Q: The target is the phosphocarrier protein HPr from Enterococcus faecalis: MEKKEFHIVAETGIHARPATLLVQTASKFNSDINLEYKGKSVNLKSIMGVMSLGVGQGSDVTITVDGADEAEGMAAIVETLQKEGLAE

The starting design is an 80-residue minibinder: QNYPDSMFSAAEKAASLAKLERIAKAVARKIKAGEYYDALDLIDAGRRYAANQPVPQSLRRIFLDVLDYFEGVSLERMAQ

In silico complex, binder last:
């Protein structure tokens, strides 16, 4: 299991565009991928689930990737977060 | 039209979320396939669903935001 904490810096937080990009990235991998915020955890492959967390600018979130391709999955998620300016 | 979240049981909220997720995924698949007219048709149908069916307000807001983004992407790619 790969587990990382991220500080969200995007002005909109995890709104529709960044949520879609994260979901698209996560959906490439077979691992179980979850996004946790304020004690709530959702499937990072679900656009409605991700949006429902209400992650705003300045939030700290935890992402877990658990499965055979977990290392590749986490690396791709980190790349998406950095490339799109979502998290530090 | 406006259905406060408090009007819905946990089971009803879960069912509503699942329905909206299926619509959003259907739109996303059309966009991925380059079928932008079909994506716009599904977006319009999704908006009508959210307007005419009892949907928790918080989920309705989220869903319409997602559809607005998908519409923008579809229109932008059609103009290219």
């Amino acid at each position: 299991m790969e587990k990382k904490e991220f500080h969200i810096v995007a002005e909109t937080g995890i709104h529709a565009r960044p949520a879609t990009l994260l979901v698209q990235t996560a959906s490439k991998f077979n691992s179980d991928i979850n996004l946790e915020y304020k004690g709530k955890s959702v499937n990072l492959k679900s656009i409605m689930g991700v949006m429902s967390l209400g992650v705003g600018q300045g939030s700290d979130v935890t992402i877990t990737v658990d499965g055979a391709d977990e290392a590749e999955g986490m690396a791709a998620i980190v790349e998406t977060l950095q490339k799109e300016g979502l998290a530090e | 039209q406006n259905y406060p979240d408090s009007m819905f049981s946990a089971a009803e909220k879960a069912a509503s979320l699942a329905k909206l997720e299926r619509i959003a995924k259907a739109v996303a698949r059309k966009i991925k396939a380059g079928e932008y007219y079909d994506a716009l048709d599904l977006i319009d149908a999704g908006r009508r669903y959210a307007a005419n069916q009892p949907v928790p307000q918080s989920l309705r807001r989220i869903f319409l935001d997602v559809l607005d983004y998908f519409e923008g992407v579809s229109l932008e790619r059609m103009a290219q």

Where do they meet?

A: Binder helices 1 and 3 face a mostly helical patch of HPr. It includes target A16, R17, T20, Q24, I47, M48, G49, M51 and S52, with H15 and S46 in adjoining loops. All structures and outcomes here are computed, from models judged at the interface, rather than measured.

Q: Binder E21, in helix 1, hydrogen-bonds to target S46 and the backbone of I47 and M48. How is binding affected by E to H at position 21?

A: Very negatively, in the prediction, so the start remains the baseline. The binder no longer has a reliable placement. A bulky imidazole probably cannot reproduce the carboxylate's hydrogen-bond geometry.

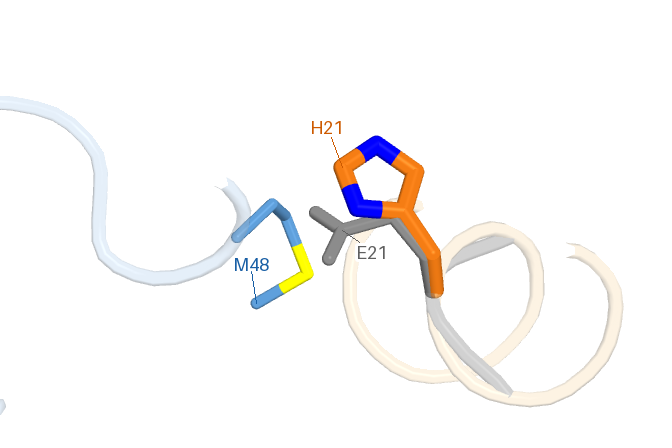
E to H at position 21 near target M48, with the old binder overlaid on the new pose, the old side chain gray, the new orange and target residues blue. These views use one predicted model apiece and draw its polar contacts as dashes; some don't hold up in repeat predictions, and the text doesn't count them.

Q: Besides that E21 network, binder Y69 in helix 3 lies against target A16, R17 and T20, while binder F70 grazes T20. True or false: E to M at position 21, Y to W at 69 and F to S at 70 together weaken binding.

A: True, predicted binding becomes far weaker, and no dependable pose emerges. Methionine's inability to replace the glutamate's hydrogen bonds is a plausible cause, though the mutations cannot be separated.

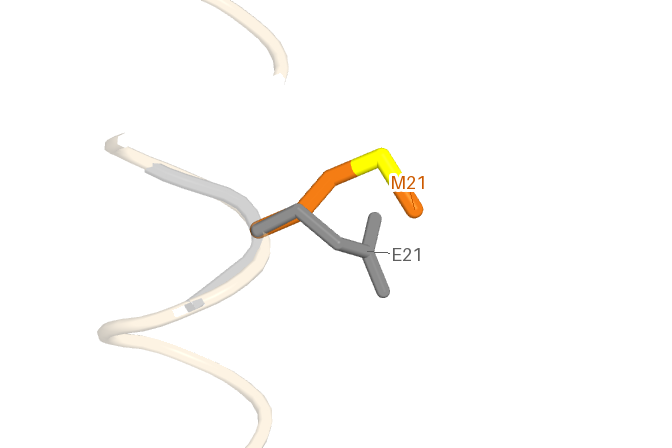
E to M at position 21, with the old binder overlaid on the new pose.

Q: Binder F63, in helix 3, rests against target M48. With Y in place of F at position 63, does the variant bind more tightly than the baseline?

A: No, modelled binding is weaker. Y63 still meets target M48, and binder K25 gains a hydrogen bond to the target K45 backbone, but binder Y69 loses target T20. The added hydroxyl may be unwelcome in these nonpolar surroundings.

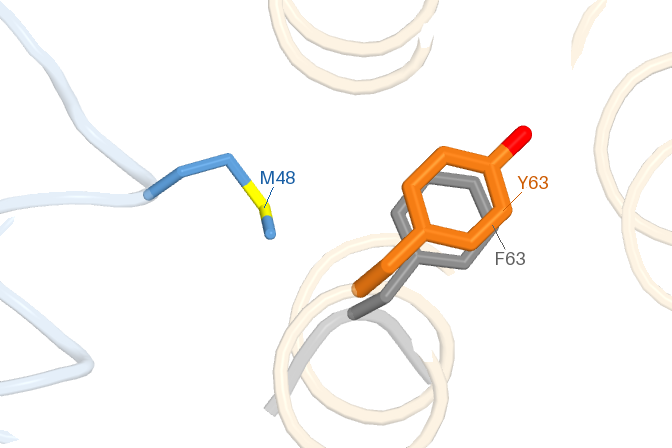
F to Y at position 63, beside target M48.

Q: Binder D65 only brushes target A16 and M51, while E21 and Y69 have the contacts already described. Does combining E to V at position 21, D to L at 65 and Y to L at 69 hurt binding?

A: Yes, it hurts predicted binding badly and leaves the docking uncertain. Each mutation removes a polar group, and the loss at position 21 seems a likely contributor, since valine's side chain cannot hydrogen-bond.

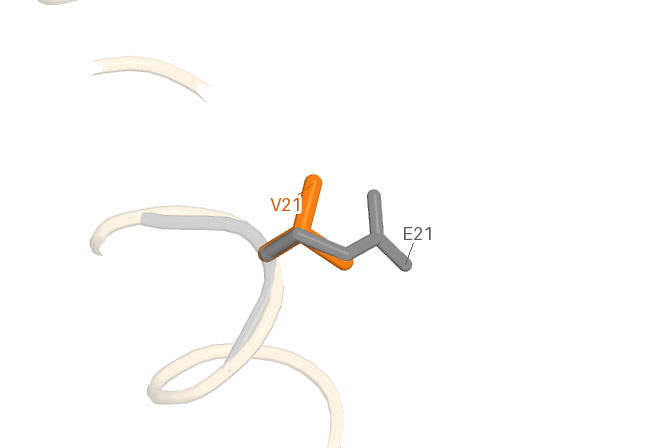
E to V at position 21, with the old binder superimposed on the new pose.

Q: Binder K25, a turn beyond E21 and its hydrogen bonds, just reaches target K45. Do E to D at position 21 and K to S at 25 make a better binder?

A: Yes, the prediction says they do, and this becomes the baseline. D21 keeps the bonds to target S46 and the I47 and M48 backbone, while S25 has no lasting contact. Aspartate may hold that network with less flexibility, or removing a lysine near target K45 may ease repulsion.

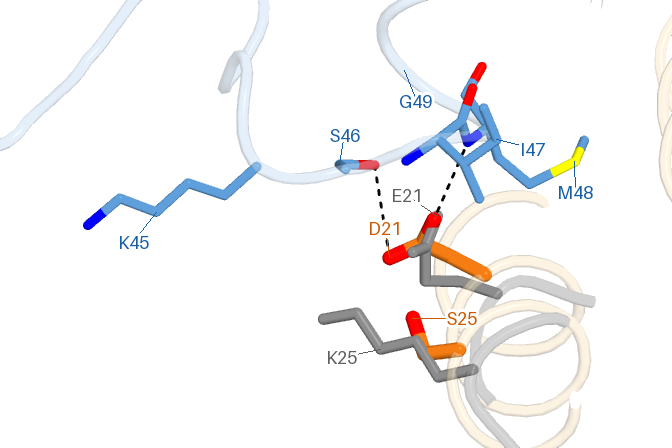
E to D at position 21 and K to S at 25, with target K45, S46, I47, M48 and G49.

Q: Binder L17 and F63 both touch target M48. Is a variant with L to H at position 17 and F to H at 63 predicted to bind more strongly?

A: No, it appears to bind far more weakly. H17 keeps that contact and hydrogen-bonds to the target G49 backbone, and binder L59 regains target M48, but H63 hardly reaches it. The new bond probably cannot repay the loss of hydrophobic cover around the methionine.

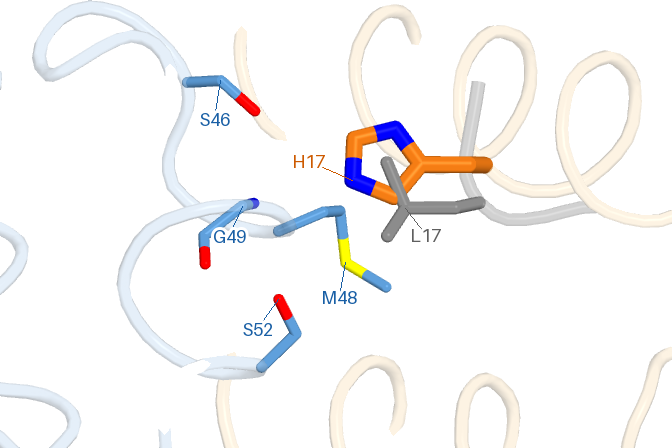
L to H at position 17, with target S46, M48, G49 and S52.

Q: Binder L20 contacts target M48, binder A28 has no stable partner, and binder F70 skims target T20. How is binding affected by L to V at position 20, A to L at 28 and F to Y at 70?

A: Positively in the model, though only slightly, and all three enter the baseline. V20 retains target M48, L28 reaches target T20 and Q24, and Y70 leans on T20 and hydrogen-bonds to it. Binder A24 and V66 also pick up target M48. The added reach may be partly offset as binder I62, V66 and Y69 lose target S52, I47 and T20, respectively.

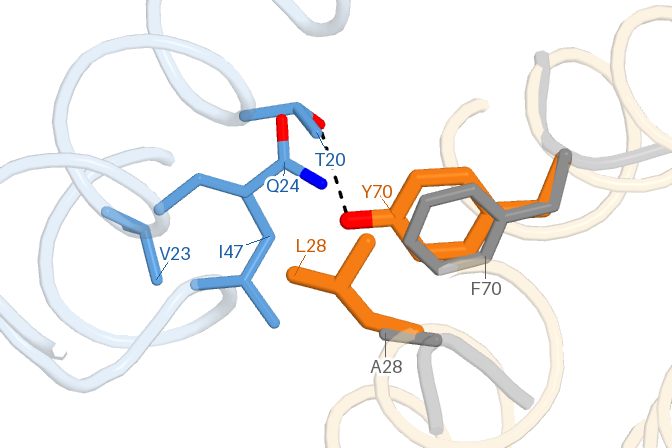
F to Y at position 70 and A to L at 28, with target T20, V23, Q24 and I47.

Q: Binder Y69 now covers target A16 and R17, and binder Y70 bonds to target T20. True or false: Y to W at position 69 with Y to H at 70 makes a weaker binder.

A: True, it is predicted to be much weaker. Yet both new rings keep the old contacts. Binder L28 trades target Q24 for I47, binder I62 regains target S52, and binder V66 loses target M48. These shifts do not explain so large a drop.

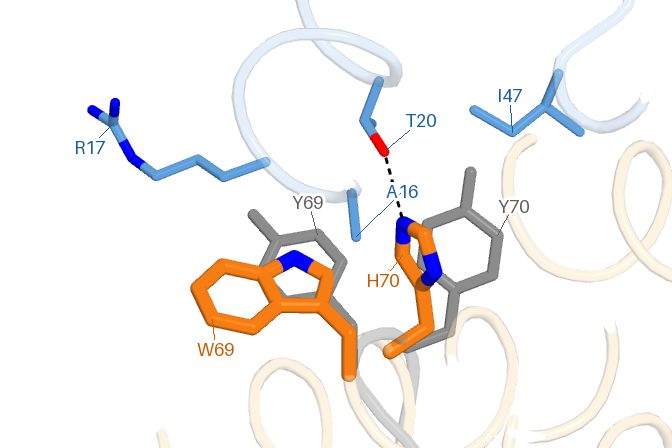
Y to W at position 69 and Y to H at 70, with target A16, R17, T20 and I47.

Q: Binder A24, F63 and V66 surround target M48, with V66 also touching target M51. Given A to I at position 24, F to M at 63 and V to W at 66, is binding tighter than the baseline's?

A: No, computed binding is far weaker, with no trustworthy arrangement of the complex. Enlarging two side chains while removing the phenyl ring may spoil the fit around target M48.

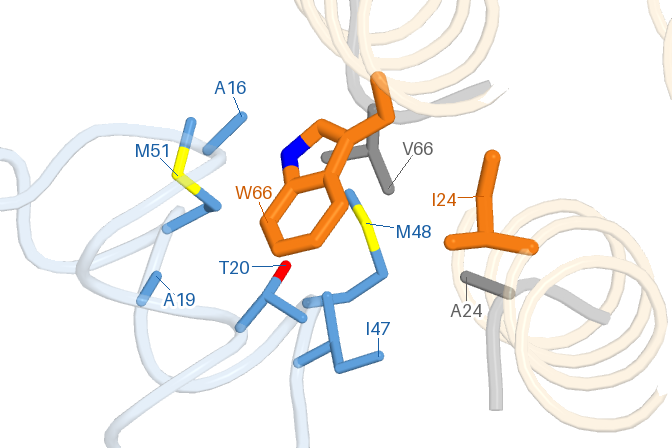
V to W at position 66 and A to I at 24, with target A16, A19, T20, I47, M48 and M51.

Q: Binder F63 meets target M48, and binder Y69 meets target A16 and R17. Does F to I at position 63 with Y to N at 69 hurt binding?

A: Yes, the predicted damage is large, and the binder cannot be placed with confidence. The smaller side chains presumably fail to cover the surfaces that the rings do, though neither mutation is tested alone.

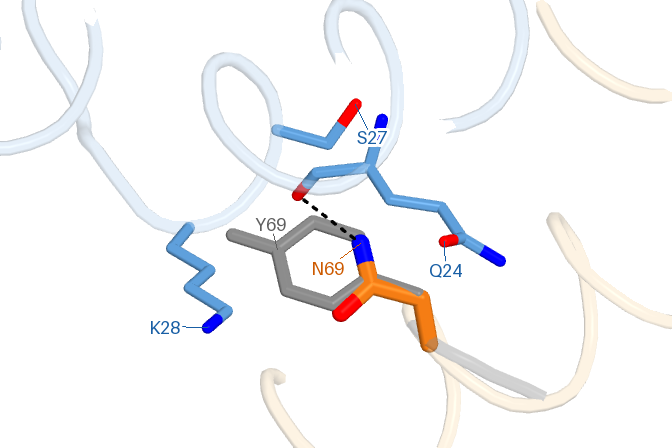
Y to N at position 69, with target Q24, S27 and K28 and the old binder overlaid on the new pose.

Q: Binder A24 sits against target M48. Does A to I at position 24, by itself, make a better binder?

A: No, a worse one in the prediction. I24 touches both target I47 and M48, and other nonpolar contacts appear. However, binder D21 loses its bond to the target I47 backbone and its packing against S46, and binder L28 leaves target T20. The extra bulk seems to disturb the neighbouring polar anchor.

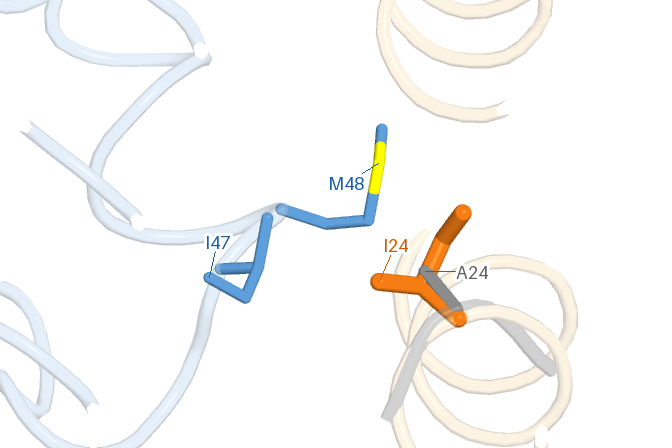
A to I at position 24, beside target I47 and M48.

Q: Binder P4 lies in a loop without sustained target contact, while D21 bonds to target S46, I47 and M48. Is P to S at position 4 with D to N at 21 predicted to strengthen binding?

A: No, it appears comparable, and the baseline stays. N21 makes the same hydrogen bonds, suggesting that a well-placed acceptor matters more here than negative charge.

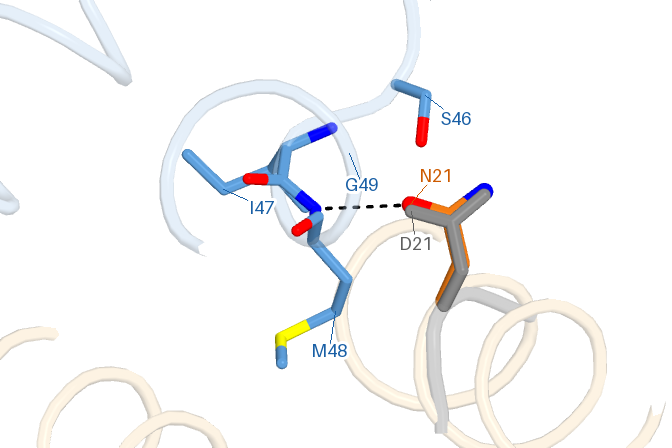
D to N at position 21, with target S46, I47, M48 and G49.

Q: Binder I62 touches target M48 and M51, and binder S74 has no regular partner on HPr. How is binding affected by the same D to N at position 21, plus I to L at 62 and S to T at 74?

A: It isn't, really, in the model, so none is kept. N21 again preserves the network, L62 retains only target M51, and T74 stays uninvolved. Binder D65 gains a hydrogen bond to target H15, and binder V66 reaches target I47, without evident net benefit.

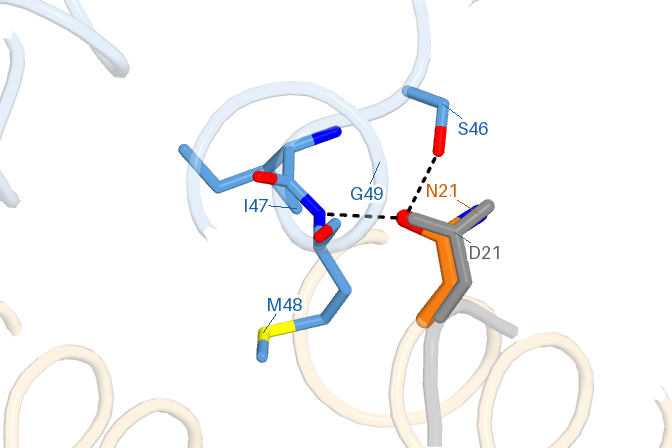
D to N at position 21, facing target S46 through G49.

Q: Binder L28 lies against target T20 and Q24, and binder I62 against target M48 and M51. True or false: L to Q at position 28 with I to H at 62 weakens binding.

A: True, it is expected to weaken. Q28 shifts to target I47, H62 keeps only target M51, and binder D21 loses packing against target S46, although binder D65 bonds to target H15. Giving up leucine's contacts may be costly, but the histidine could also contribute.

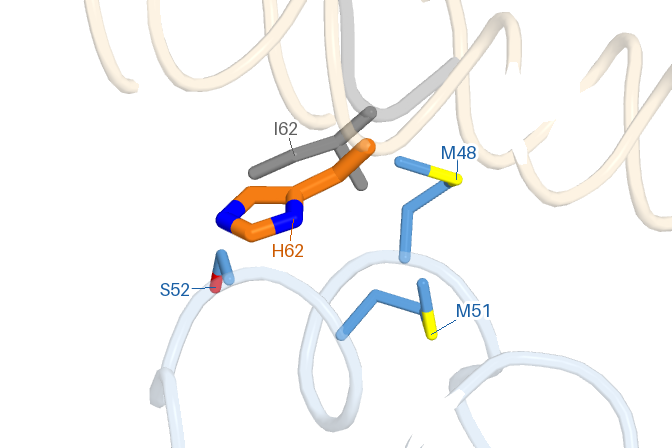
I to H at position 62, with target M48, M51 and S52.

Q: Binder V20 contacts target M48, whereas binder Y49 in helix 2 and Q57 in helix 3 make no persistent contact. With V to L at position 20, Y to F at 49 and Q to R at 57, does the variant bind more tightly?

A: No, predicted binding is essentially unchanged, and the baseline holds. L20 still meets target M48, and the other two remain outside the interface. Despite some reshuffling of nearby contacts, position 20 seems to accept either aliphatic side chain.

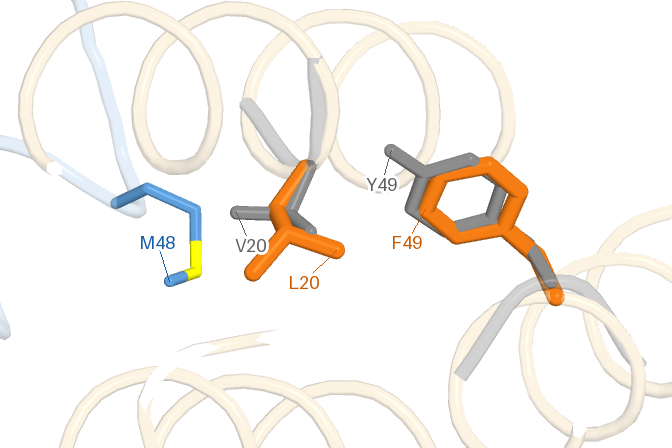
V to L at position 20 and Y to F at 49, with target M48.

Q: Binder I62 makes nonpolar contact with target M48 and M51. Does I to N at position 62 hurt binding?

A: No, it helps in the prediction, and it joins the baseline. N62 gives up target M48 but stays against M51 and hydrogen-bonds to its backbone. Binder D65 bonds to target H15, and binder V66 reaches target I47. Those two gains also appear in the L62 and H62 variants, which do not improve, so asparagine's backbone bond is the likelier explanation.

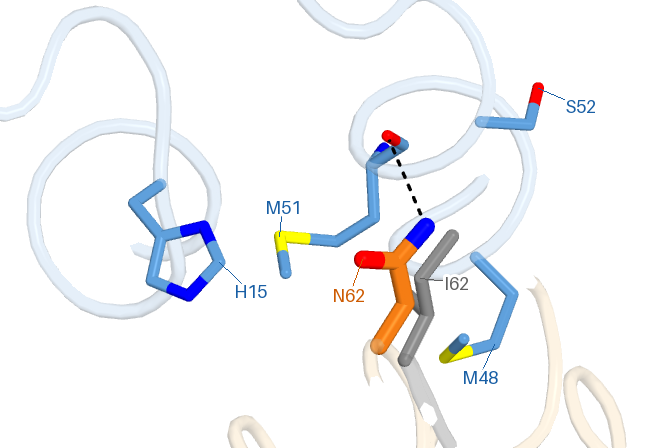
I to N at position 62, with target H15, M48, M51 and S52.

Q: Binder F63 touches target M48, binder V66 touches target I47, M48 and M51, and binder Y70 bonds to target T20. Do F to M at position 63, V to F at 66 and Y to L at 70 make a better binder?

A: No, this round gives a far worse predicted binder. F66 adds target A16, but M63 scarcely reaches target M48, and L70 has no stable contact. Binder N62 also loses its backbone bond, and binder A24 loses target M48. The larger ring may wedge the surfaces apart while the other mutations remove useful contacts.

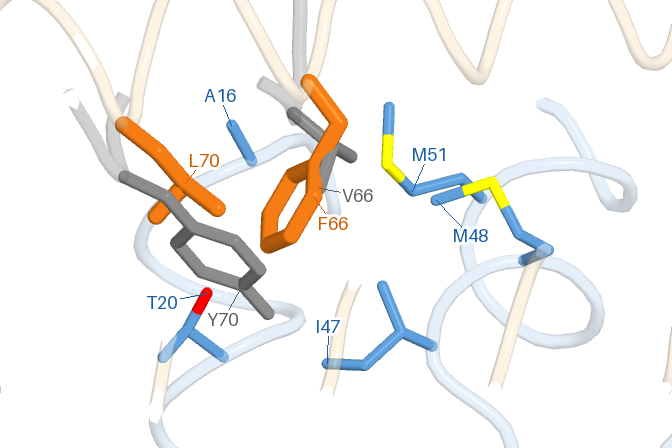
V to F at position 66 and Y to L at 70, with target A16, T20, I47, M48 and M51.

Q: Which design ranks best overall?

A: The one carrying V20, D21, S25, L28, N62 and Y70. Its interface is modelled confidently, and its predicted binding is far better than the start's. Its sequence is: QNYPDSMFSAAEKAASLAKVDRIASAVLRKIKAGEYYDALDLIDAGRRYAANQPVPQSLRRNFLDVLDYYEGVSLERMAQ

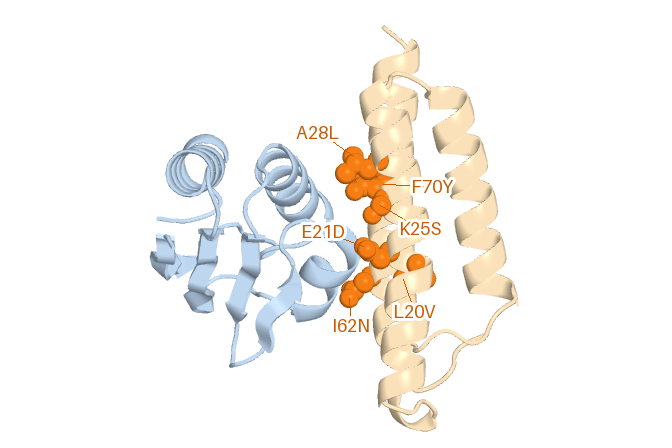
The whole final complex, with the target pale blue, the binder pale orange and side chains that differ from the start as orange spheres.

Q: What does this target want from a binder?

A: The predictions favor a snug hydrophobic pocket around target M48, built from binder L17, V or L at 20, a small A24, F63 and a compact V66. Beside it they favor precise hydrogen bonds: binder D or N at 21 to target S46 and the I47 and M48 backbone, and binder N62 to the target M51 backbone.

Across the rest of the site, the preferred design sets binder L28 against target T20 and Q24, binder Y69 over target A16, R17 and T20, and binder Y70 and D65 in hydrogen bonds with target T20 and H15, respectively. Their individual contributions are less certain.

The predictions disfavor histidine at binder position 21, isoleucine's bulk at 24 and a hydroxyl at 63. Judging only from combined mutations, they also discourage nonpolar residues at 21, other replacements for F63, large rings at 66 and swapping out the tyrosines at 69 and 70. Added contact seems of little use when it displaces the hydrogen bonds to the target's backbone.